User: The target is the transcobalamin-like C-terminal domain-containing protein from Cellulomonas sp. KH9, or possibly one domain of it, and the binder is a 64-residue minibinder.

Target sequence: MSVHLRSDGDLSALEVLEKSGIDYAVQGEGANAFVTGVAGYAPADDEFWALYVDGVASTVGAGSVSVEVGATIEWRLEAIE

Starting binder: GEKLNNFEIIVRRVKEVDGLKIVDPNRPVYRAETVEELRKILEEVREMKEKSGDDYIIEIFLLQ

Predicted starting complex, target first:
């Protein structure tokens, strides 16, 4: 399952998710924010919501990822391996 | 004003044929103008997944 968003401005990936109106859940704040649910789906114990920006997996949390106008943001439900 | 969204939901069925997973090239597209409509579409897709036993690739786009 994946959710695809586009940035309208100089926003964090988390801010883009918040503005979308799509249901989401998050633990922590700011740079420590960790998305624990997207579109009303919480991952199983062996899954997580991965963040991709323009097709590149983010290594930092959604609150720390700044995205340019028109960037494609993807939340991808992935297996923990 | 009224808050409207423009969601596009693309659903692709993943079928298993002889132990291989094949993505069905037929991909239904749904539109939703509110978060509530989006939730209903996702519930319908969940029901289809449960009935078929197949996996589904679900892509949600917020247009504009």
């Amino acid at each position: 399952m994946s959710v695809h968003l586009r940035s309208d401005g100089d926003l964090s990936a988390l801010e883009v998710l918040e503005k979308s109106g799509i249901d989401y859940a998050v633990q922590g704040e700011g740079a420590n924010a960790f998305v624990t649910g997207v579109a009303g789906y919480a991952p199983a114990d062996d899954e997580f919501w991965a963040l991709y920006v323009d097709g590149v997996a983010s290594t930092v949390g959604a609150g720390s990822v700044s995205v340019e106008v028109g960037a494609t943001i993807e939340w991808r439900l992935e297996a923990i391996e | 004003g009224e808050k409207l969204n423009n969601f596009e939901i693309i659903v692709r069925r993943v079928k298993e044929v002889d132990g291989l997973k094949i993505v069905d090239p037929n991909r239904p597209v749904y539109r939703a103008e509110t978060v509530e409509e989006l939730r209903k579409i996702l519930e319908e897709v969940r029901e289809m997944k449960e009935k078929s036993g197949d996996d589904y690739i679900i892509e949600i786009f917020l247009l504009q």

Where does the binder sit?

Reply: It lies along the target's N-terminal strand and against a nearby helix end and loop. Every structure and outcome here is computed, and none comes from measurement.

The binder's fourth strand pairs with the target strand through backbone hydrogen bonds, from binder Ile58, Ile60 and Leu62 to target Ser2 and His4. Their side chains cover the target's Met1, Val3, Leu5 and Ser20, while binder Glu59 and Phe61 rest on target His4. From the binder's helix, Val35 meets target Gly21, Leu42 meets target Met1, and Arg39 forms a salt bridge with target Asp23. Binder Phe7 lies against target Ile22.

User: Each step makes one or more replacements in the best binder so far, the template. After I58P, how well does it bind?

Reply: Probably far better than before. Like isoleucine, Pro58 rests on target Met1 and hydrogen-bonds to the backbone of target Ser2, while binder Leu42 loses its contact with Met1. The contacts don't explain the gain, but proline's ring may fix the backbone in a shape that suits the pairing. This variant becomes the template.

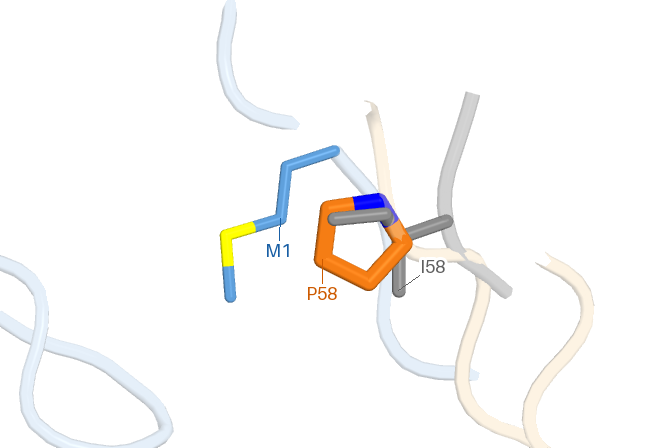
I58P beside target Met1, with the old side chain in gray, the new one in orange and the target residue in blue. Here and below, any dashes link polar atoms that lie close in one sampled model; the discussion ignores those that don't recur across predictions.

User: Is I10R predicted to improve on the template?

Reply: No, the two are predicted to be roughly equal. Position 10, in the binder's first strand, makes no lasting contact with the target as either isoleucine or arginine, so the new charge has no partner there. Ile10 stays.

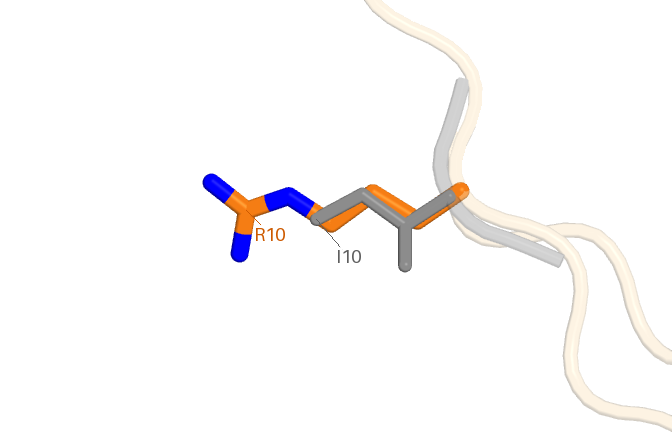
I10R, with no target residue near enough to draw.

User: Is Q64D neutral as far as binding goes?

Reply: Yes, it is predicted to be neutral. The binder's C-terminal residue only grazes target Arg6, before and after. Aspartate could in principle pair with arginine, but no salt bridge appears, perhaps because the chain end is mobile. The template keeps Gln64.

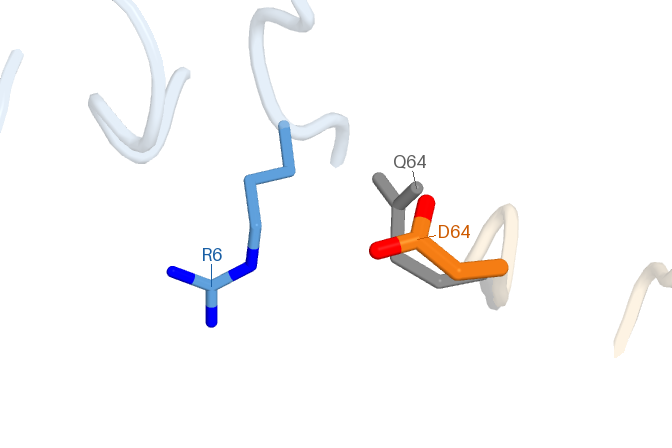
Q64D near target Arg6.

User: Would V35L compromise the binder's hold on the target?

Reply: Yes, the predicted hold is weaker. Both valine and leucine at this helix position sit against target Gly21. Glycine lets a neighbour come close to the backbone, so the shorter valine may fit where leucine crowds. Val35 is kept.

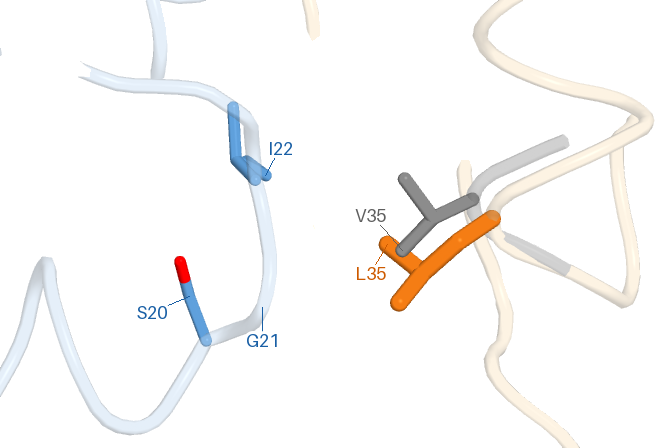
V35L with target Ser20, Gly21 and Ile22.

User: Up, down or flat: how does K51R affect binding?

Reply: Flat, by prediction. This helix position keeps its positive charge, and neither side chain settles against the target. The template is unchanged.

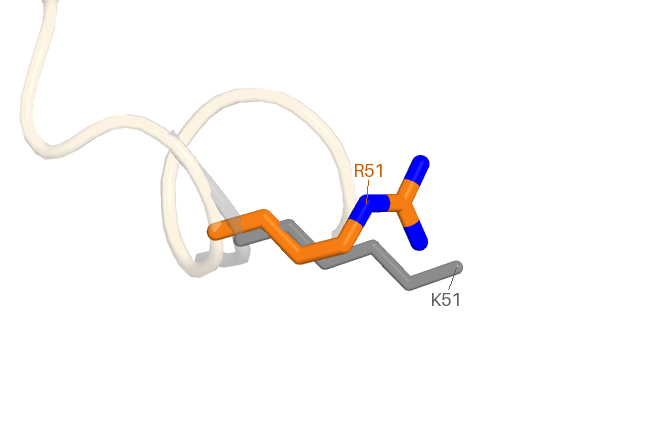
K51R, with no target residue close enough to show.

User: Would I57Q bind less well than the template?

Reply: No, it is expected to bind about as well. Ile57, in the binder's fourth strand, leans on target Met1, whereas the polar glutamine only brushes it. That hydrophobic contact therefore seems to contribute little. Ile57 stays.

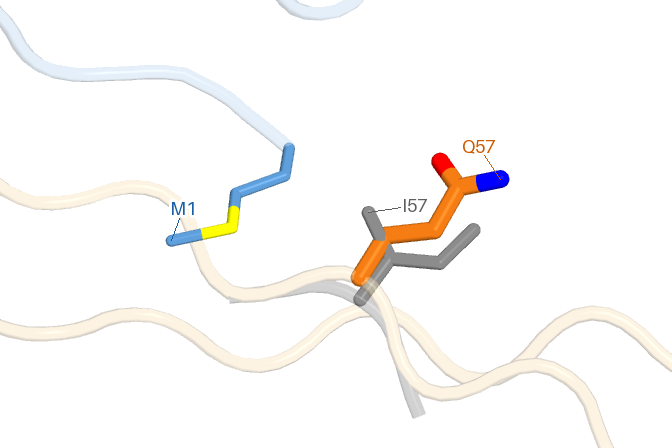
I57Q next to target Met1.

User: How well does the binder do after I60F?

Reply: It is predicted to bind far less well. Ile60 sits in the middle of the paired strand, with backbone hydrogen bonds to target Ser2 and His4 and its side chain on target Val3. With Phe60, the binder can't be placed reliably on the target. The ring may be too bulky to let the strands meet, and the replacement is dropped.

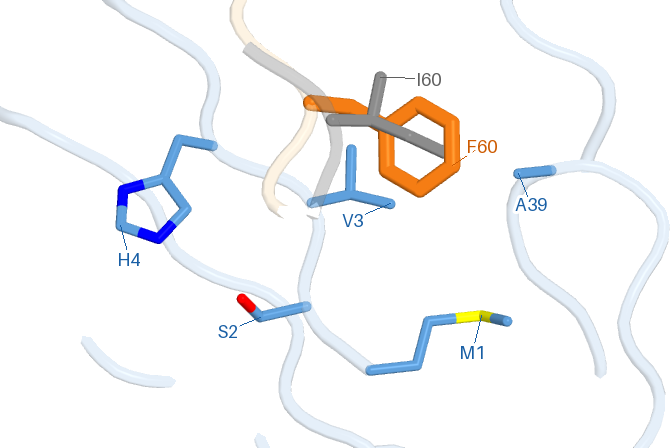
I60F with target Met1, Ser2, Val3, His4 and Ala39.

User: Is F61M/L62F an improvement on the template?

Reply: No, the prediction is a large step backward. Binder Met61 still lies on target His4. Binder Phe62 keeps leucine's backbone bond to His4 and its contacts with target Leu5 and Ser20. Since the partners are unchanged, the loss may lie in how well the shapes fit, but this step can't assign it to either replacement. Neither is kept.

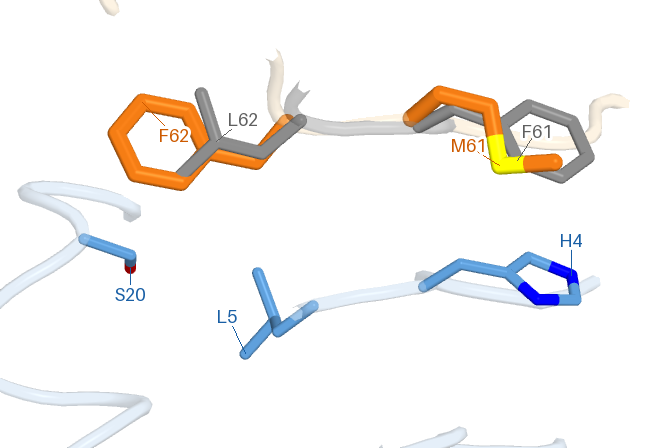
F61M/L62F with target His4, Leu5 and Ser20.

User: Is L42F a neutral change for binding?

Reply: No, it is predicted to be highly detrimental. In the template, Leu42 on the binder's helix only skims target Ala39, and with phenylalanine no dependable bound arrangement emerges. So light a contact hardly explains the loss. The larger ring may crowd the interface or disturb the binder's own packing. Leu42 remains.

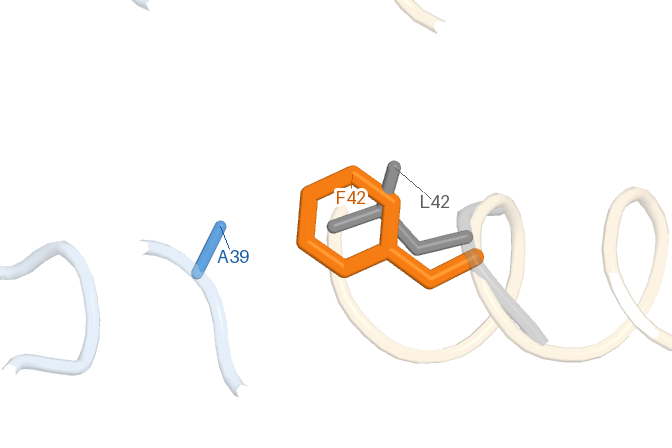
L42F near target Ala39, with the variant laid onto the template's pose.

User: Would L62F alone weaken the hold on the target?

Reply: Yes, the modelled hold weakens. Phe62 retains the backbone bond to target His4 and still touches target Leu5 and Ser20, so leucine's smaller, branched shape presumably suits that patch better. The loss is smaller than with F61M/L62F, which suggests that F61M adds a cost in that pair. The template keeps Leu62.

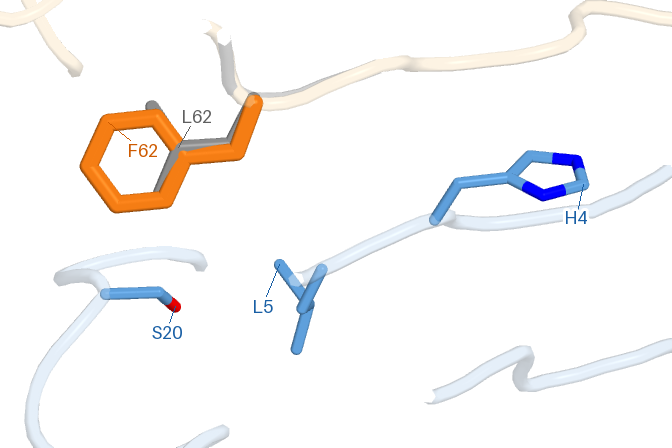
L62F against target His4, Leu5 and Ser20.

User: Does E59Q send binding up or down, or leave it flat?

Reply: The prediction is flat. In the current template, Glu59 on the pairing strand makes only glancing contact with target Ser2, and glutamine does the same. At this side-chain length, the charge seems to matter little. The replacement is not carried forward.

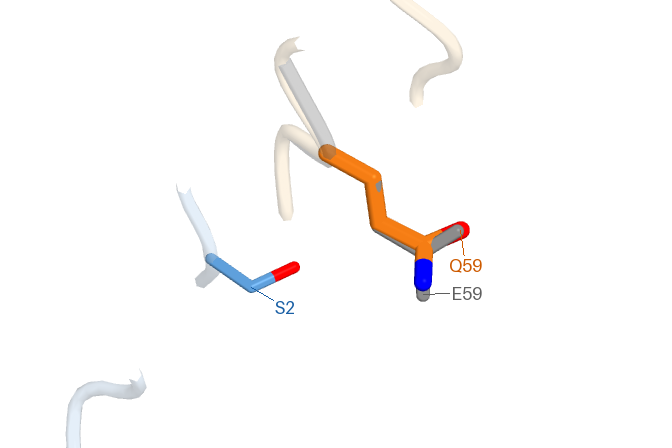
E59Q beside target Ser2.

User: Would E59D bind less well than the template?

Reply: No, it is predicted to bind better. Where glutamate hardly reaches into contact with target Ser2, Asp59 hydrogen-bonds to both its backbone and its side chain. Binder Leu42 also settles against target Ala39. Aspartate is one carbon shorter than glutamate and glutamine, which probably puts its oxygens at a better distance from the serine. E59D joins I58P in the template.

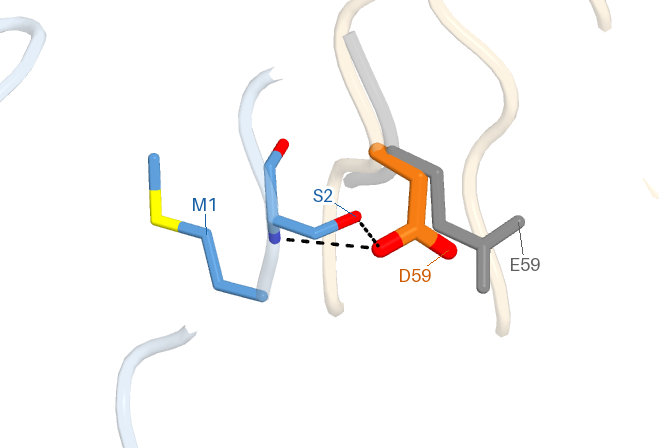
E59D with target Met1 and Ser2.

User: After R46I/P58E, how well does this binder bind?

Reply: Far less well, according to the prediction. In the template, the helix residue Arg46 lies against target Tyr41, and Pro58 touches target Met1 while pairing with the backbone of target Ser2. The variant has no trustworthy placement on the target. Losing arginine's long reach to the aromatic ring could matter, as could losing proline's rigidity, but the effects can't be separated. Both replacements are dropped.

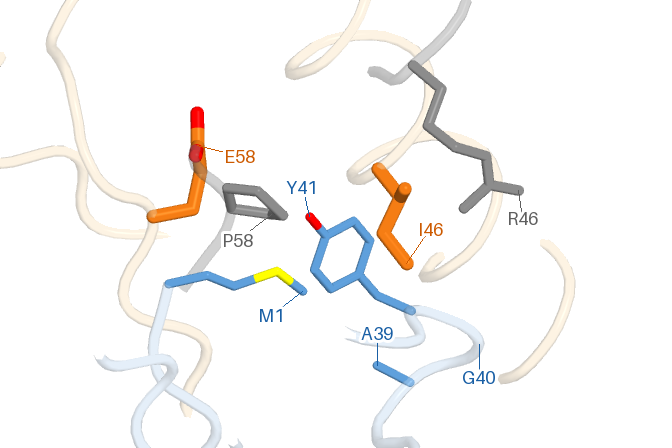
R46I/P58E with target Met1, Ala39, Gly40 and Tyr41.

User: Does L20V come out ahead of the template?

Reply: No, its computed binding is roughly equal. Position 20 is in the binder's second strand, and neither hydrophobic side chain engages the target consistently. Leu20 stays.

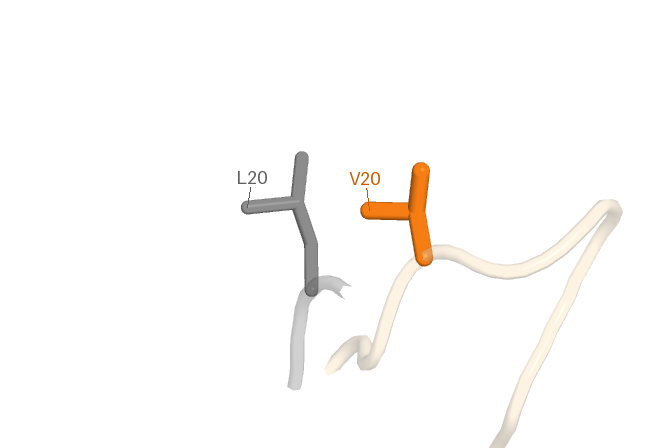
L20V, with the old binder laid onto the new pose and no target residue near enough to draw.

User: Is N5K/E33K neutral for binding?

Reply: No, it is predicted to be beneficial. Both positions are in binder loops. Asn5 only brushes target Ser20, whereas the longer Lys5 donates a hydrogen bond to the backbone of target Lys19. Position 33 has no stable target contact either way, and binder Pro58 gains a contact with target Tyr41. The new bond is a plausible contributor, but neither replacement is tested alone, so the gain belongs to the pair. Both enter the template.

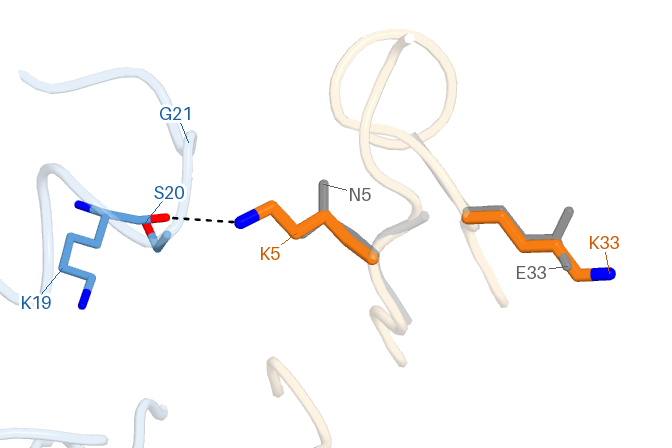
N5K/E33K with target Lys19, Ser20 and Gly21.

User: Is R12Y/L38F likely to compromise the binder's hold?

Reply: Yes, the predicted hold is much weaker. In the binder's first strand, Arg12 grazes target Met1, and Tyr12 has no lasting contact. In the helix, Leu38 just skims target Ile22, while Phe38 presses on both Ile22 and target Ala39. Binder Pro58 loses target Tyr41. The added bulk may shift the binder, though either replacement could be responsible. Neither is kept.

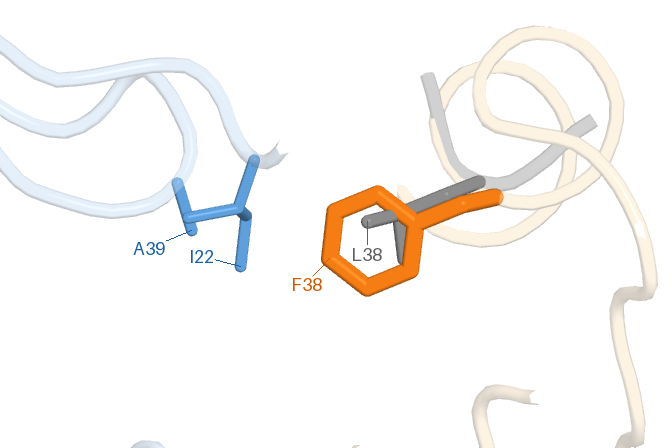
L38F with target Ile22 and Ala39.

User: Up, down or flat: what does R39V/D59A do to binding?

Reply: Down, by a large predicted margin. Val39 can't form arginine's salt bridge with target Asp23. Ala59 loses aspartate's hydrogen bonds to target Ser2 and only brushes that residue and target His4. Binder Leu42, Arg46 and Ile57 also lose their packing against target Ala39, Tyr41 and Met1, respectively. Removing polar anchors from both helix and strand seems to loosen the wider interface, with each one's share unknown. The template stands.

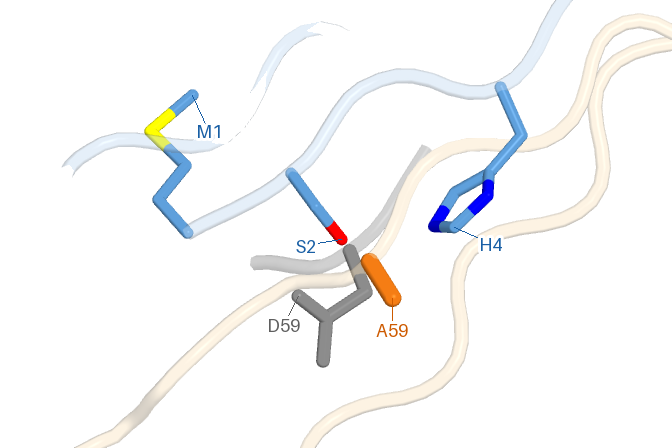
D59A with target Met1, Ser2 and His4.

User: On the present template, would I10R bind less well?

Reply: No, it is expected to bind about as well, just as on the earlier template. Neither isoleucine nor arginine finds a steady partner on the target from this position, and Ile10 again stays.

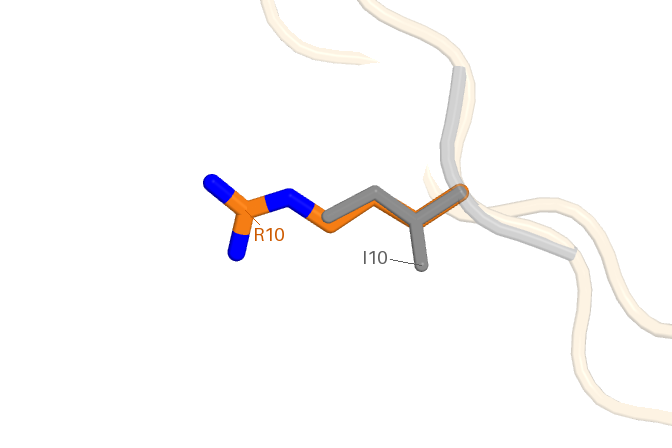
I10R, with no target residue within drawing distance.

User: How well does the binder bind after R39Y?

Reply: Less well than before, by prediction. Tyr39 hydrogen-bonds to the backbone and side chain of target Asp23 and lies against both Asp23 and target Ala39, while binder Leu38 closes onto target Ile22. However, the salt bridge is gone, binder Leu42 loses Ala39, and binder Pro58 loses target Tyr41. The new contacts apparently don't make up for the lost charge pairing and packing. Arg39 is kept.

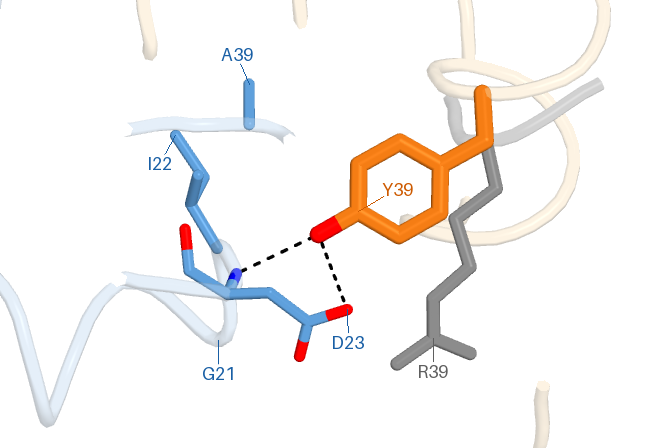
R39Y with target Gly21, Ile22, Asp23 and Ala39.

User: Which design is best overall?

Reply: The template carrying N5K/E33K/I58P/E59D. It is predicted to bind far better than the starting design, and its interface is modelled with confidence.

Final sequence: GEKLKNFEIIVRRVKEVDGLKIVDPNRPVYRAKTVEELRKILEEVREMKEKSGDDYIPDIFLLQ

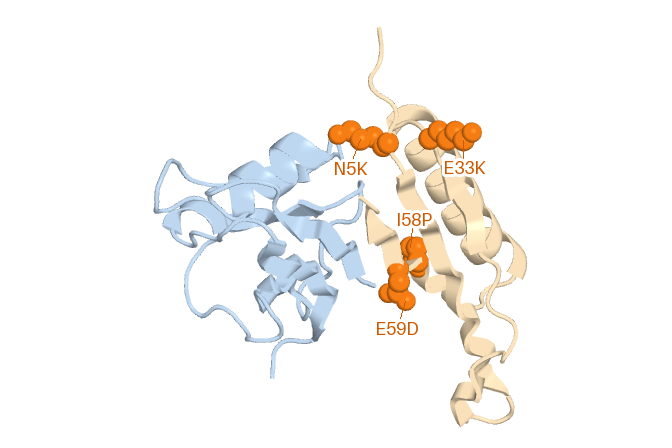
The whole final complex, with the target in pale blue, the binder in pale orange and the side chains that differ from the start as orange spheres.

User: What does this target want from a binder?

Reply: The predictions favor a binder strand that pairs with the backbone of target Ser2 and His4. Along it, they favor a rigid proline at 58 against target Met1 and Tyr41, and a short hydrogen-bonding aspartate at 59 facing Ser2. Branched aliphatic side chains suit the rest of the pairing, with Ile60 on target Val3 and Leu62 on target Leu5 and Ser20. An aromatic Phe61 over His4 also seems useful, on less direct evidence.

On the binder's helix, they favor a compact Val35 against target Gly21, a positive Arg39 opposite target Asp23, and Leu42 beside target Ala39. Binder Arg46 on target Tyr41 and binder Lys5 at the backbone of target Lys19 extend the interface, though each is only changed as part of a pair. Binder Phe7 covers target Ile22 and is never varied.

Single replacements at binder positions 10, 20, 51, 57 and 64 make little predicted difference. The main thing to avoid is extra bulk at the interface, such as leucine at 35 or phenylalanine at 42, 60 or 62. The predictions also disfavor giving up the positive charge at 39, even for a side chain that makes new contacts.